The target was an Hpt domain-containing protein from Bdellovibrio sp.

Target sequence: MSEKIDIPLDARLKYVERRKQDLADCRTAISKLDFKCLERVGHQIKGNATTFGFDELSTIAIEMENQALKKDVEKLKTTLKKFETYLARLK

Starting antibody Fv, with heavy (HC) and light (LC) chains each numbered sequentially: VH: EVQLVESGGGLVQPGGSLRLSCAASGYSIDDYNTHWVRQAPGKGLEWVGMIIAQEDFTRFNPNFKDRFTISADTSKNTAYLQMNSLRAEDTAVYYCATSAGYGGEFDYWGQGTLVTVSS VL: DIQMTQSPSSLSASVGDRVTITCKSSQSVYYSSFKKDFLAWYQQKPGKAPKLLIYWADKLQSGVPSRFSGSGSGTDFTLTISSLQPEDFATYYCQQTVTNNPTFGQGTKVEIK

Predicted structure:
């Protein structure tokens, strides 16, 4: 029995809305080659997504953080698409 | 260099209140989850609760949620543990600790602050 | 809640000994999404804060000596110190973090014989 997905609906919805803003910020960051922003956002989501029951988002964030450290623009574009697709499924 | 420093411990009477602080340096409290853990003299470790400061989200060990609250002030890079209706069994060293991995392990710890609840 | 039970509660050993501490959880601590056991080990010396040694049951934390190792899965876990050093006399705690109430074992005190 996992208690990590027993989150009040309003807290879950607020979390998702903040992640949509993060996606927008990450798109801006990649266009400016601001890898530190991508790294920071990836680090934050990696640490908190499982608490809100978003395990796949944590996996996406791990990829993004690692790819930002390597400055791998093409993989980052692919990972941001995964991020967008995942968030769209949550609506 | 990650550092956490707890403060605010001391002697308090039963039924009293006390606020503990966990001041972080070398990182932003928005980047890590912050936990409170206590240890009664000669006893083991007990998780009290946590905050995800970025999300203003808290969780508690069920034994404490009615008497204790956790908050954060990101402008001061500090988390707080507010303890109310204190009892003798709340006497302990109180630690703050961080987690950042998806597995939730506590990777950095402060040195603790002693709370003594005594008549 | 998941209860964590350590064995033994205390032990006496000499420098150079191989030391084994076990931790048993009342329910599985395996997290299927990441295919990892969310089981950590901490070392605590008198008057000091705990220090993370092992996470994910068998992953050594950076800066921890290689004589420390973790093993096990599901509900049964082991911390091993392959050759005990003077600085290893301490109390050791396991912890599960798979649930919303991360719980610790009661501790195992390792003393000098």
């Amino acid at each position: 029995m996992s208690e990590k997905i027993d989150i009040p609906l309003d807290a879950r919805l607020k979390y998702v809305e903040r992640r949509k803003q993060d996606l927008a910020d990450c798109r801006t960051a990649i266009s400016k080659l601001d890898f530190k922003c991508l790294e920071r956002v990836g680090h934050q989501i990696k640490g908190n997504a499982t608490t809100f029951g978003f395990d796949e988002l944590s996996t996406i964030a791990i990829e993004m953080e690692n790819q930002a450290l390597k400055k791998d623009v093409e993989k980052l574009k692919t990972t941001l698409k995964k991020f967008e697709t995942y968030l769209a499924r949550l609506k | 260099e990650v550092q956490l420093v707890e403060s605010g411990g001391g002697l308090v009477q039963p039924g009293g209140s006390l606020r503990l602080s966990c001041a972080a340096s070398g990182y932003s409290i928005d980047d890590y989850n912050t936990h409170w853990v206590r240890q009664a003299p000669g006893k083991g470790l007990e998780w009290v609760g946590m905050i995800i400061a970025q999300e203003d989200f808290t969780r508690f060990n069920p034994n404490f949620k009615d008497r204790f609250t956790i908050s954060a002030d990101t402008s001061k890079n500090t988390a707080y543990l507010q303890m109310n209706s204190l009892r003798a069994e709340d006497t302990a060293v109180y630690y703050c600790a961080t987690s950042a991995g998806y597995g939730g392990e506590f990777d950095y710890w402060g040195q603790g602050t002693l709370v003594t609840v005594s008549s | 809640d998941i209860q964590m039970t350590q064995s033994p509660s205390s032990l006496s050993a000499s420098v150079g000994d191989r030391v084994t501490i076990t931790c048993k959880s009342s329910q599985s601590v395996y997290y299927s999404s990441f295919k990892k056991d969310f089981l950590a080990w901490y070392q605590q010396k008198p008057g000091k804060a705990p220090k993370l040694l092992i996470y994910w049951a068998d992953k050594l934390q950076s800066g921890v000596p290689s004589r420390f190792s973790g093993s096990g899965s599901g509900t049964d876990f082991t911390l091993t110190i392959s050759s005990l050093q003077p600085e290893d006399f301490a109390t050791y705690y396991c912890q599960q973090t798979v649930t919303n109430n991360p719980t610790f074992g009661q501790g195992t005190k390792v003393e000098i014989k």

The structures and binding effects described here, however plausible, were computed rather than measured.

## Variant 1: HC D30→P / LC F34→M

HC D30 only grazed target Q44, while LC F34 lay against target T50 and D55. The variant bearing proline and methionine was predicted to engage the target far less tightly than its parent, the starting design. It could not be placed reliably, so contacts offered no explanation. Proline may have distorted CDR-H1, or the aromatic ring may have been missed.

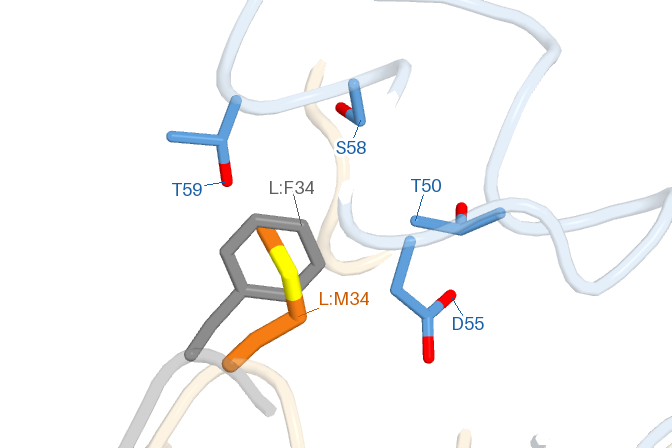
LC F34→M near target T50, D55, S58 and T59, with the old side chain gray, the new one orange and target residues blue. Throughout, dashed lines are the polar contacts of just the one model drawn; the text goes by what most predictions agree on, which may be fewer bonds.

## Variant 2: HC S28→D / HC Y102→P

HC S28 had no stable contact, and HC Y102, in CDR-H3, rested on target I62. Introducing aspartate and proline raised predicted binding, and this variant became the parent. HC D28 formed a salt bridge with target R40, while HC P102 lay against target K46 and I62; LC N100 lost a hydrogen bond to the backbone of target E3. The added charge pair, a stiffer CDR-H3 or both could have been responsible.

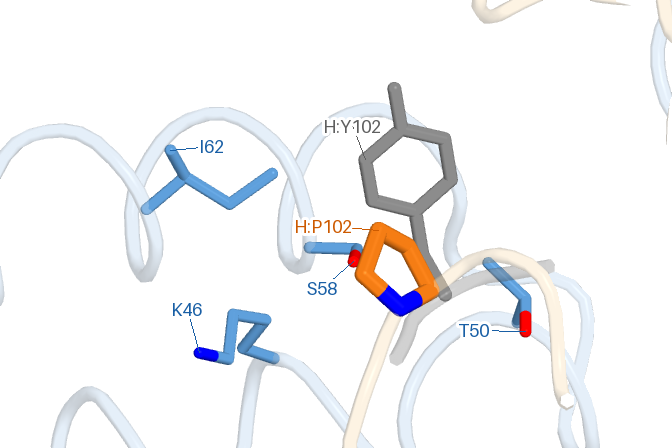
HC Y102→P with target K46, T50, S58 and I62.

## Variant 3: HC A100→V

HC A100, in CDR-H3, lightly touched target H43, K46 and G47. With valine there, predicted affinity fell sharply relative to the parent. The valine pressed against target H43, and its branched side chain probably needed more room than this close approach to the helix allowed.

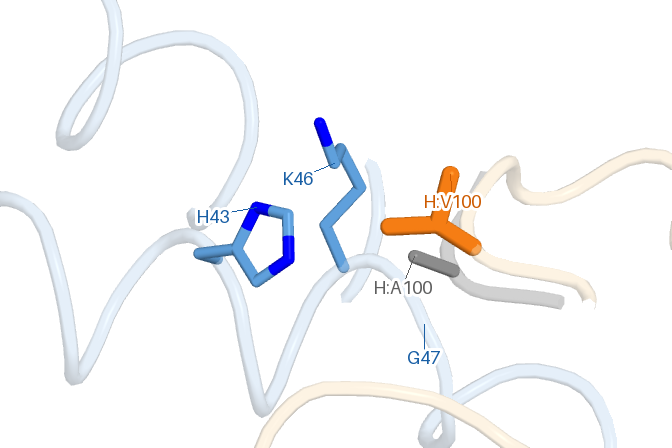
HC A100→V with target H43, K46 and G47.

## Variant 4: HC D28→I / HC R59→K

HC D28 was paired with target R40, and HC R59, in CDR-H2, skimmed target D6, I7 and T51. The computed verdict on isoleucine and lysine was neutral, and the parent stayed. HC I28 only brushed target R40, but HC K59 made a salt bridge with target D6, amid several shifts elsewhere. One charge pair may have replaced the other, or neither mattered much.

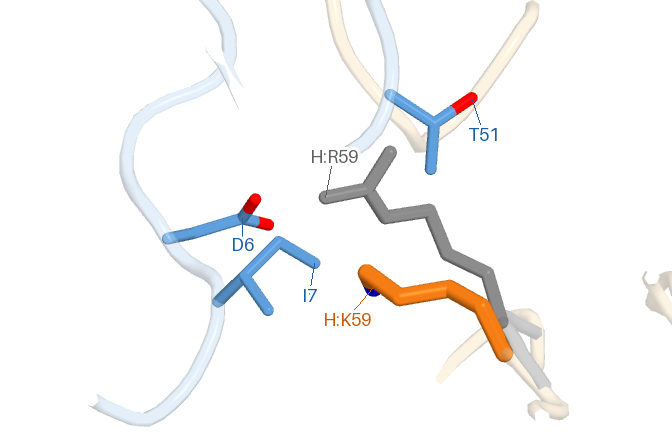
HC R59→K with target D6, I7 and T51.

## Variant 5: HC D31→Q

HC D31, in CDR-H1, made a salt bridge with target R40 and hydrogen bonds to target Q44 and, through its own backbone, H43. The glutamine variant was predicted to bind about as tightly as the parent and was not kept. HC Q31 lay against target R40 and H43 and hydrogen-bonded to that arginine's backbone, which plausibly made up for the lost charge pair.

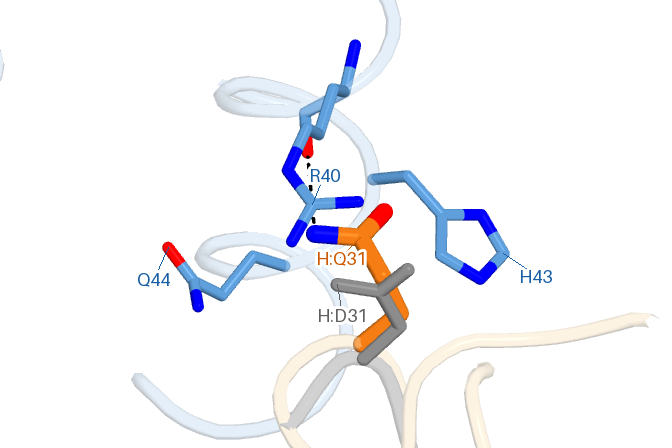
HC D31→Q with target R40, H43 and Q44.

## Variant 6: HC D31→R / LC S33→K

HC D31 held target R40, H43 and Q44, while LC S33, in CDR-L1, hydrogen-bonded to target D55. Introducing the two basic residues lowered predicted binding. LC K33 formed a salt bridge with target D55, but HC R31 paired with target D22 and came near the like charge of target R19. The HC D28 bridge to target R40 disappeared, as did the HC N33 bond to the backbone of target G47. This rearrangement may have cost more than the new pairs returned, though neither mutation was tested alone.

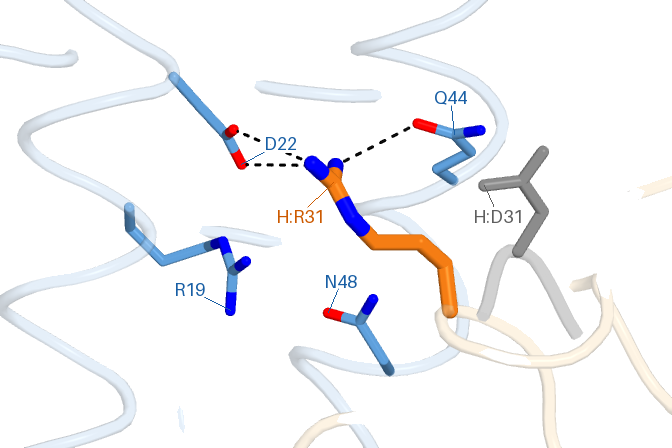
HC D31→R with target R19, D22, Q44 and N48, the parent laid onto the variant's pose.

## Variant 7: HC Q54→T

HC Q54, in CDR-H2, hydrogen-bonded to target Q44 and N48. Following the mutation to threonine, modelled affinity increased, and the variant became the parent. HC T54 only grazed target R18, Q44 and N48. However, the HC D30 backbone now bonded to target Q44, and LC N100 regained its bond to target E3. The shorter side chain may have let the surrounding loops settle better.

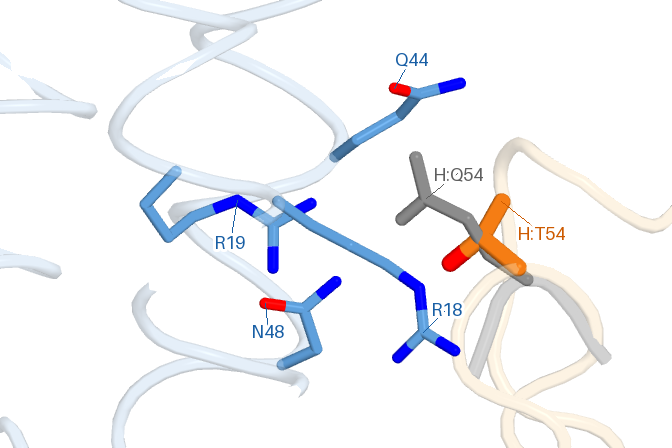
HC Q54→T with target R18, R19, Q44 and N48.

## Variant 8: HC Y32→N

HC Y32, in CDR-H1, made only glancing contact with target H43. The prediction judged asparagine inconsequential, and tyrosine stayed. HC N32 hydrogen-bonded to target H43, while LC N100 lost its bond to target E3. A new hydrogen bond often just replaces one with water, which may explain the lack of gain.

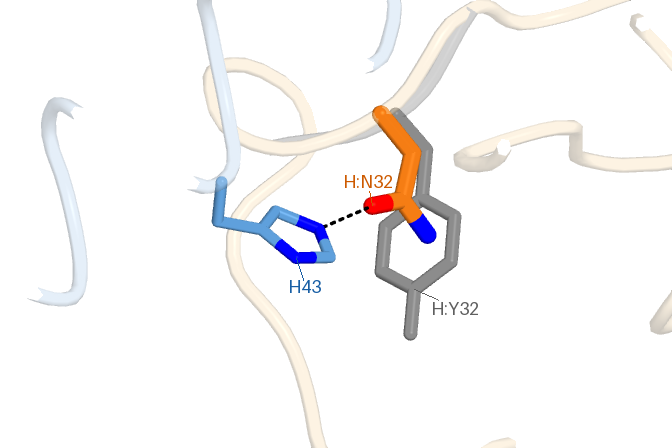
HC Y32→N with target H43.

## Variant 9: HC A53→T / LC N101→D

Neither HC A53, in CDR-H2, nor LC N101, in CDR-L3, had a persistent target contact. The variant bearing threonine and aspartate was predicted to engage the target more tightly than the parent, and both mutations were carried forward. Their own contacts did not explain this: HC T53 still had none, and LC D101 sat near the like charge of target D6. The benefit was perhaps indirect. The HC E55 backbone gained a bond to target R18, LC Y31 met target K4, and LC N100 moved its hydrogen bond from the backbone of target E3 to that of T51.

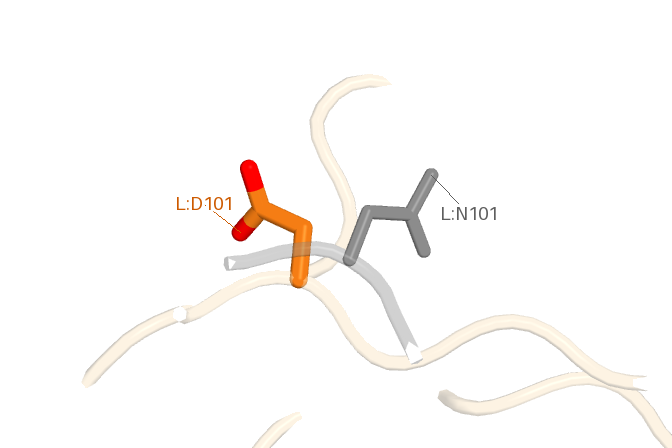
LC N101→D, with no target residue close enough to be drawn.

## Variant 10: HC D30→L

HC D30 bonded to target Q44 through its backbone. Introducing leucine left predicted binding essentially intact, and the parent was retained. HC L30 only brushed target R40 and Q44, suggesting that neither the bond nor the charge here was essential.

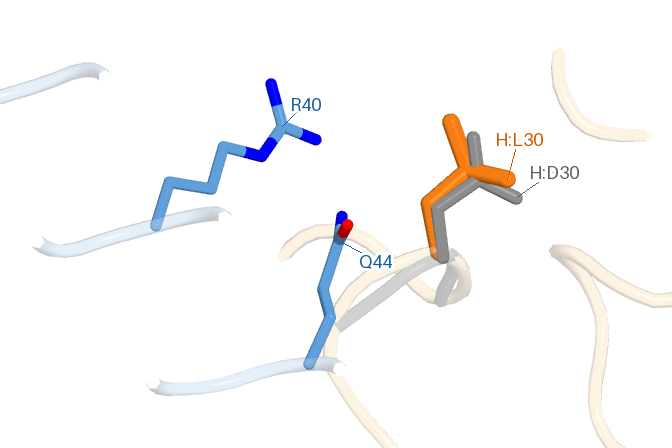
HC D30→L with target R40 and Q44.

## Variant 11: HC Y32→T

HC Y32 still sat at the fringe of target H43. With threonine in its place, computed affinity was maintained, and the parent stayed. HC T32 made no lasting contact. As with asparagine, removing the ring seemed to cost little.

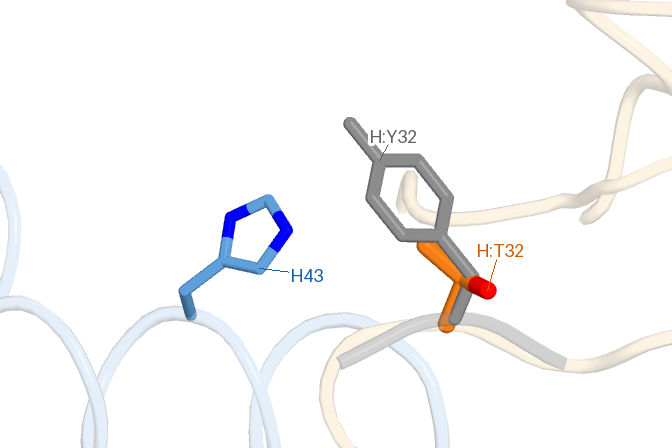
HC Y32→T with target H43.

## Variant 12: HC D28→E / LC T97→M

HC D28 formed its salt bridge with target R40, and the backbone of LC T97, in CDR-L3, bonded to target K4. The modelled verdict on glutamate and methionine was no real change, and neither was kept. HC E28 scarcely reached target R40, and LC M97 had no stable contact. Both original interactions therefore looked dispensable.

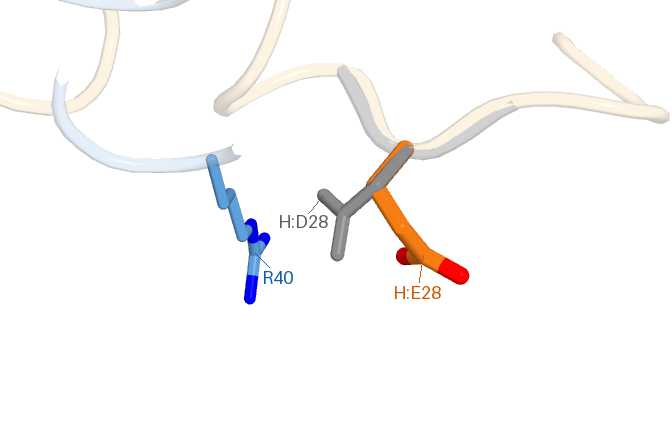
HC D28→E with target R40.

## Variant 13: HC D30→E / HC I52→Y

HC D30 had its backbone bond to target Q44, while HC I52, in CDR-H2, nestled against target N48, T51 and F52. The variant bearing glutamate and tyrosine was predicted to bind far less tightly than the parent. HC E30 made no consistent contact, HC Y52 kept target N48 and F52 but not T51, and both HC D28 and HC D31 lost their bridges to target R40. Since HC position 30 had tolerated leucine, the likelier cause was the bulky tyrosine displacing the loops, although it was not tested alone.

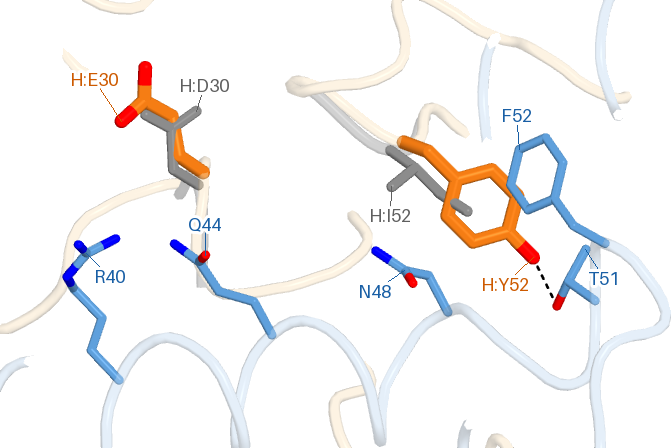
HC I52→Y / HC D30→E with target R40, Q44, N48, T51 and F52.

## Variant 14: HC E55→R

HC E55, in CDR-H2, formed salt bridges with target R18 and R19 and lay against target Y15 and F52. Introducing arginine lowered predicted binding severely. No reliable binding mode emerged, but placing a positive charge where an acid had paired with two arginines presumably turned attraction into repulsion.

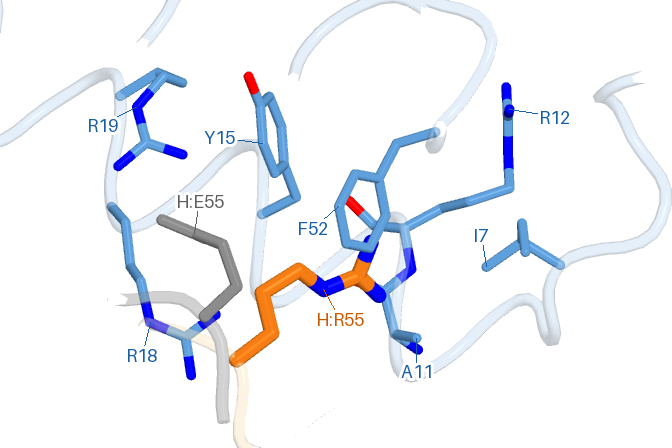
HC E55→R laid onto the parent's pose, with target residues including Y15, R18, R19 and F52.

## Variant 15: HC D30→N

Asparagine removed the charge from HC D30, whose backbone bonded to target Q44. Predicted affinity was maintained, and the parent stood. HC N30 touched target R40 and Q44 only lightly, as leucine had, again suggesting that this position did not need an acid.

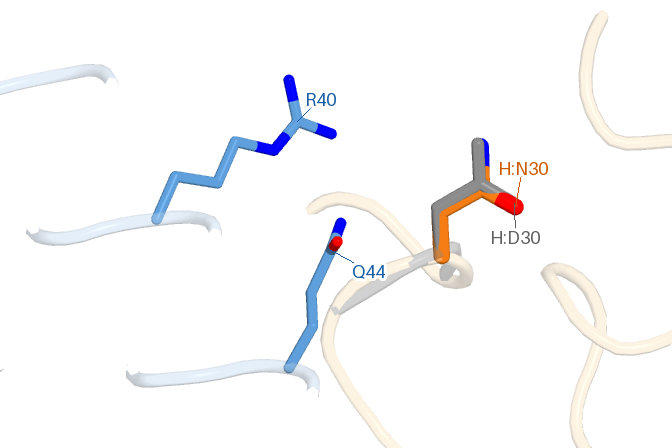
HC D30→N with target R40 and Q44.

## The resulting design

The best design was variant 9, predicted to bind far better than the start and modelled with a confident interface. It carried HC S28→D / HC A53→T / HC Q54→T / HC Y102→P / LC N101→D.

Final sequence: VH: EVQLVESGGGLVQPGGSLRLSCAASGYDIDDYNTHWVRQAPGKGLEWVGMIITTEDFTRFNPNFKDRFTISADTSKNTAYLQMNSLRAEDTAVYYCATSAGPGGEFDYWGQGTLVTVSS VL: DIQMTQSPSSLSASVGDRVTITCKSSQSVYYSSFKKDFLAWYQQKPGKAPKLLIYWADKLQSGVPSRFSGSGSGTDFTLTISSLQPEDFATYYCQQTVTNDPTFGQGTKVEIK

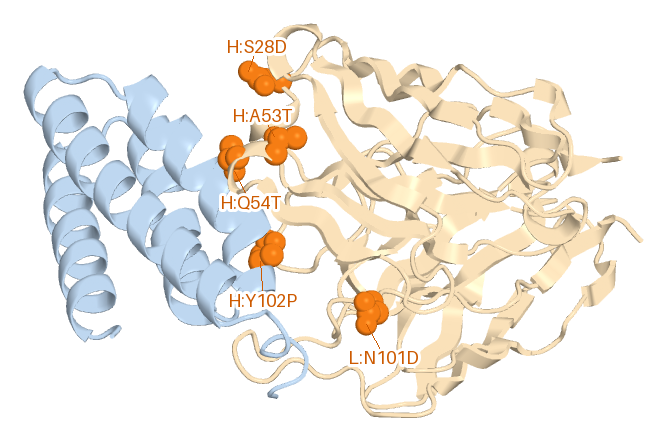
The whole final complex, with the target pale blue, the binder pale orange and side chains that differ from the start as orange spheres.

## What this target wants

The predictions favored a heavy chain that met the target's arginines with acids, above all HC E55 facing target R18 and R19. The aspartates at HC 28 and 31, facing target R40, seemed more negotiable, and glutamine served equally at HC 31. Hydrophobic HC I52 and F57 covered target T51 and F52, while HC N33 bonded to the backbone of target G47. Close to the helices, compact side chains were favored: threonine at HC 54, alanine at HC 100 and, though never tested alone, proline at HC 102. On the light chain, the best design offered hydrogen bonds from LC Y31 and S33 to target D55, with the LC F34 ring against target T50.

HC 30 and 32 tolerated several substitutions without predicted gain. The predictions argued most clearly against a positive charge at HC 55 and extra bulk at HC 100. They also disfavored, only as pairs, HC D30→E / HC I52→Y, HC D30→P / LC F34→M and HC D31→R / LC S33→K.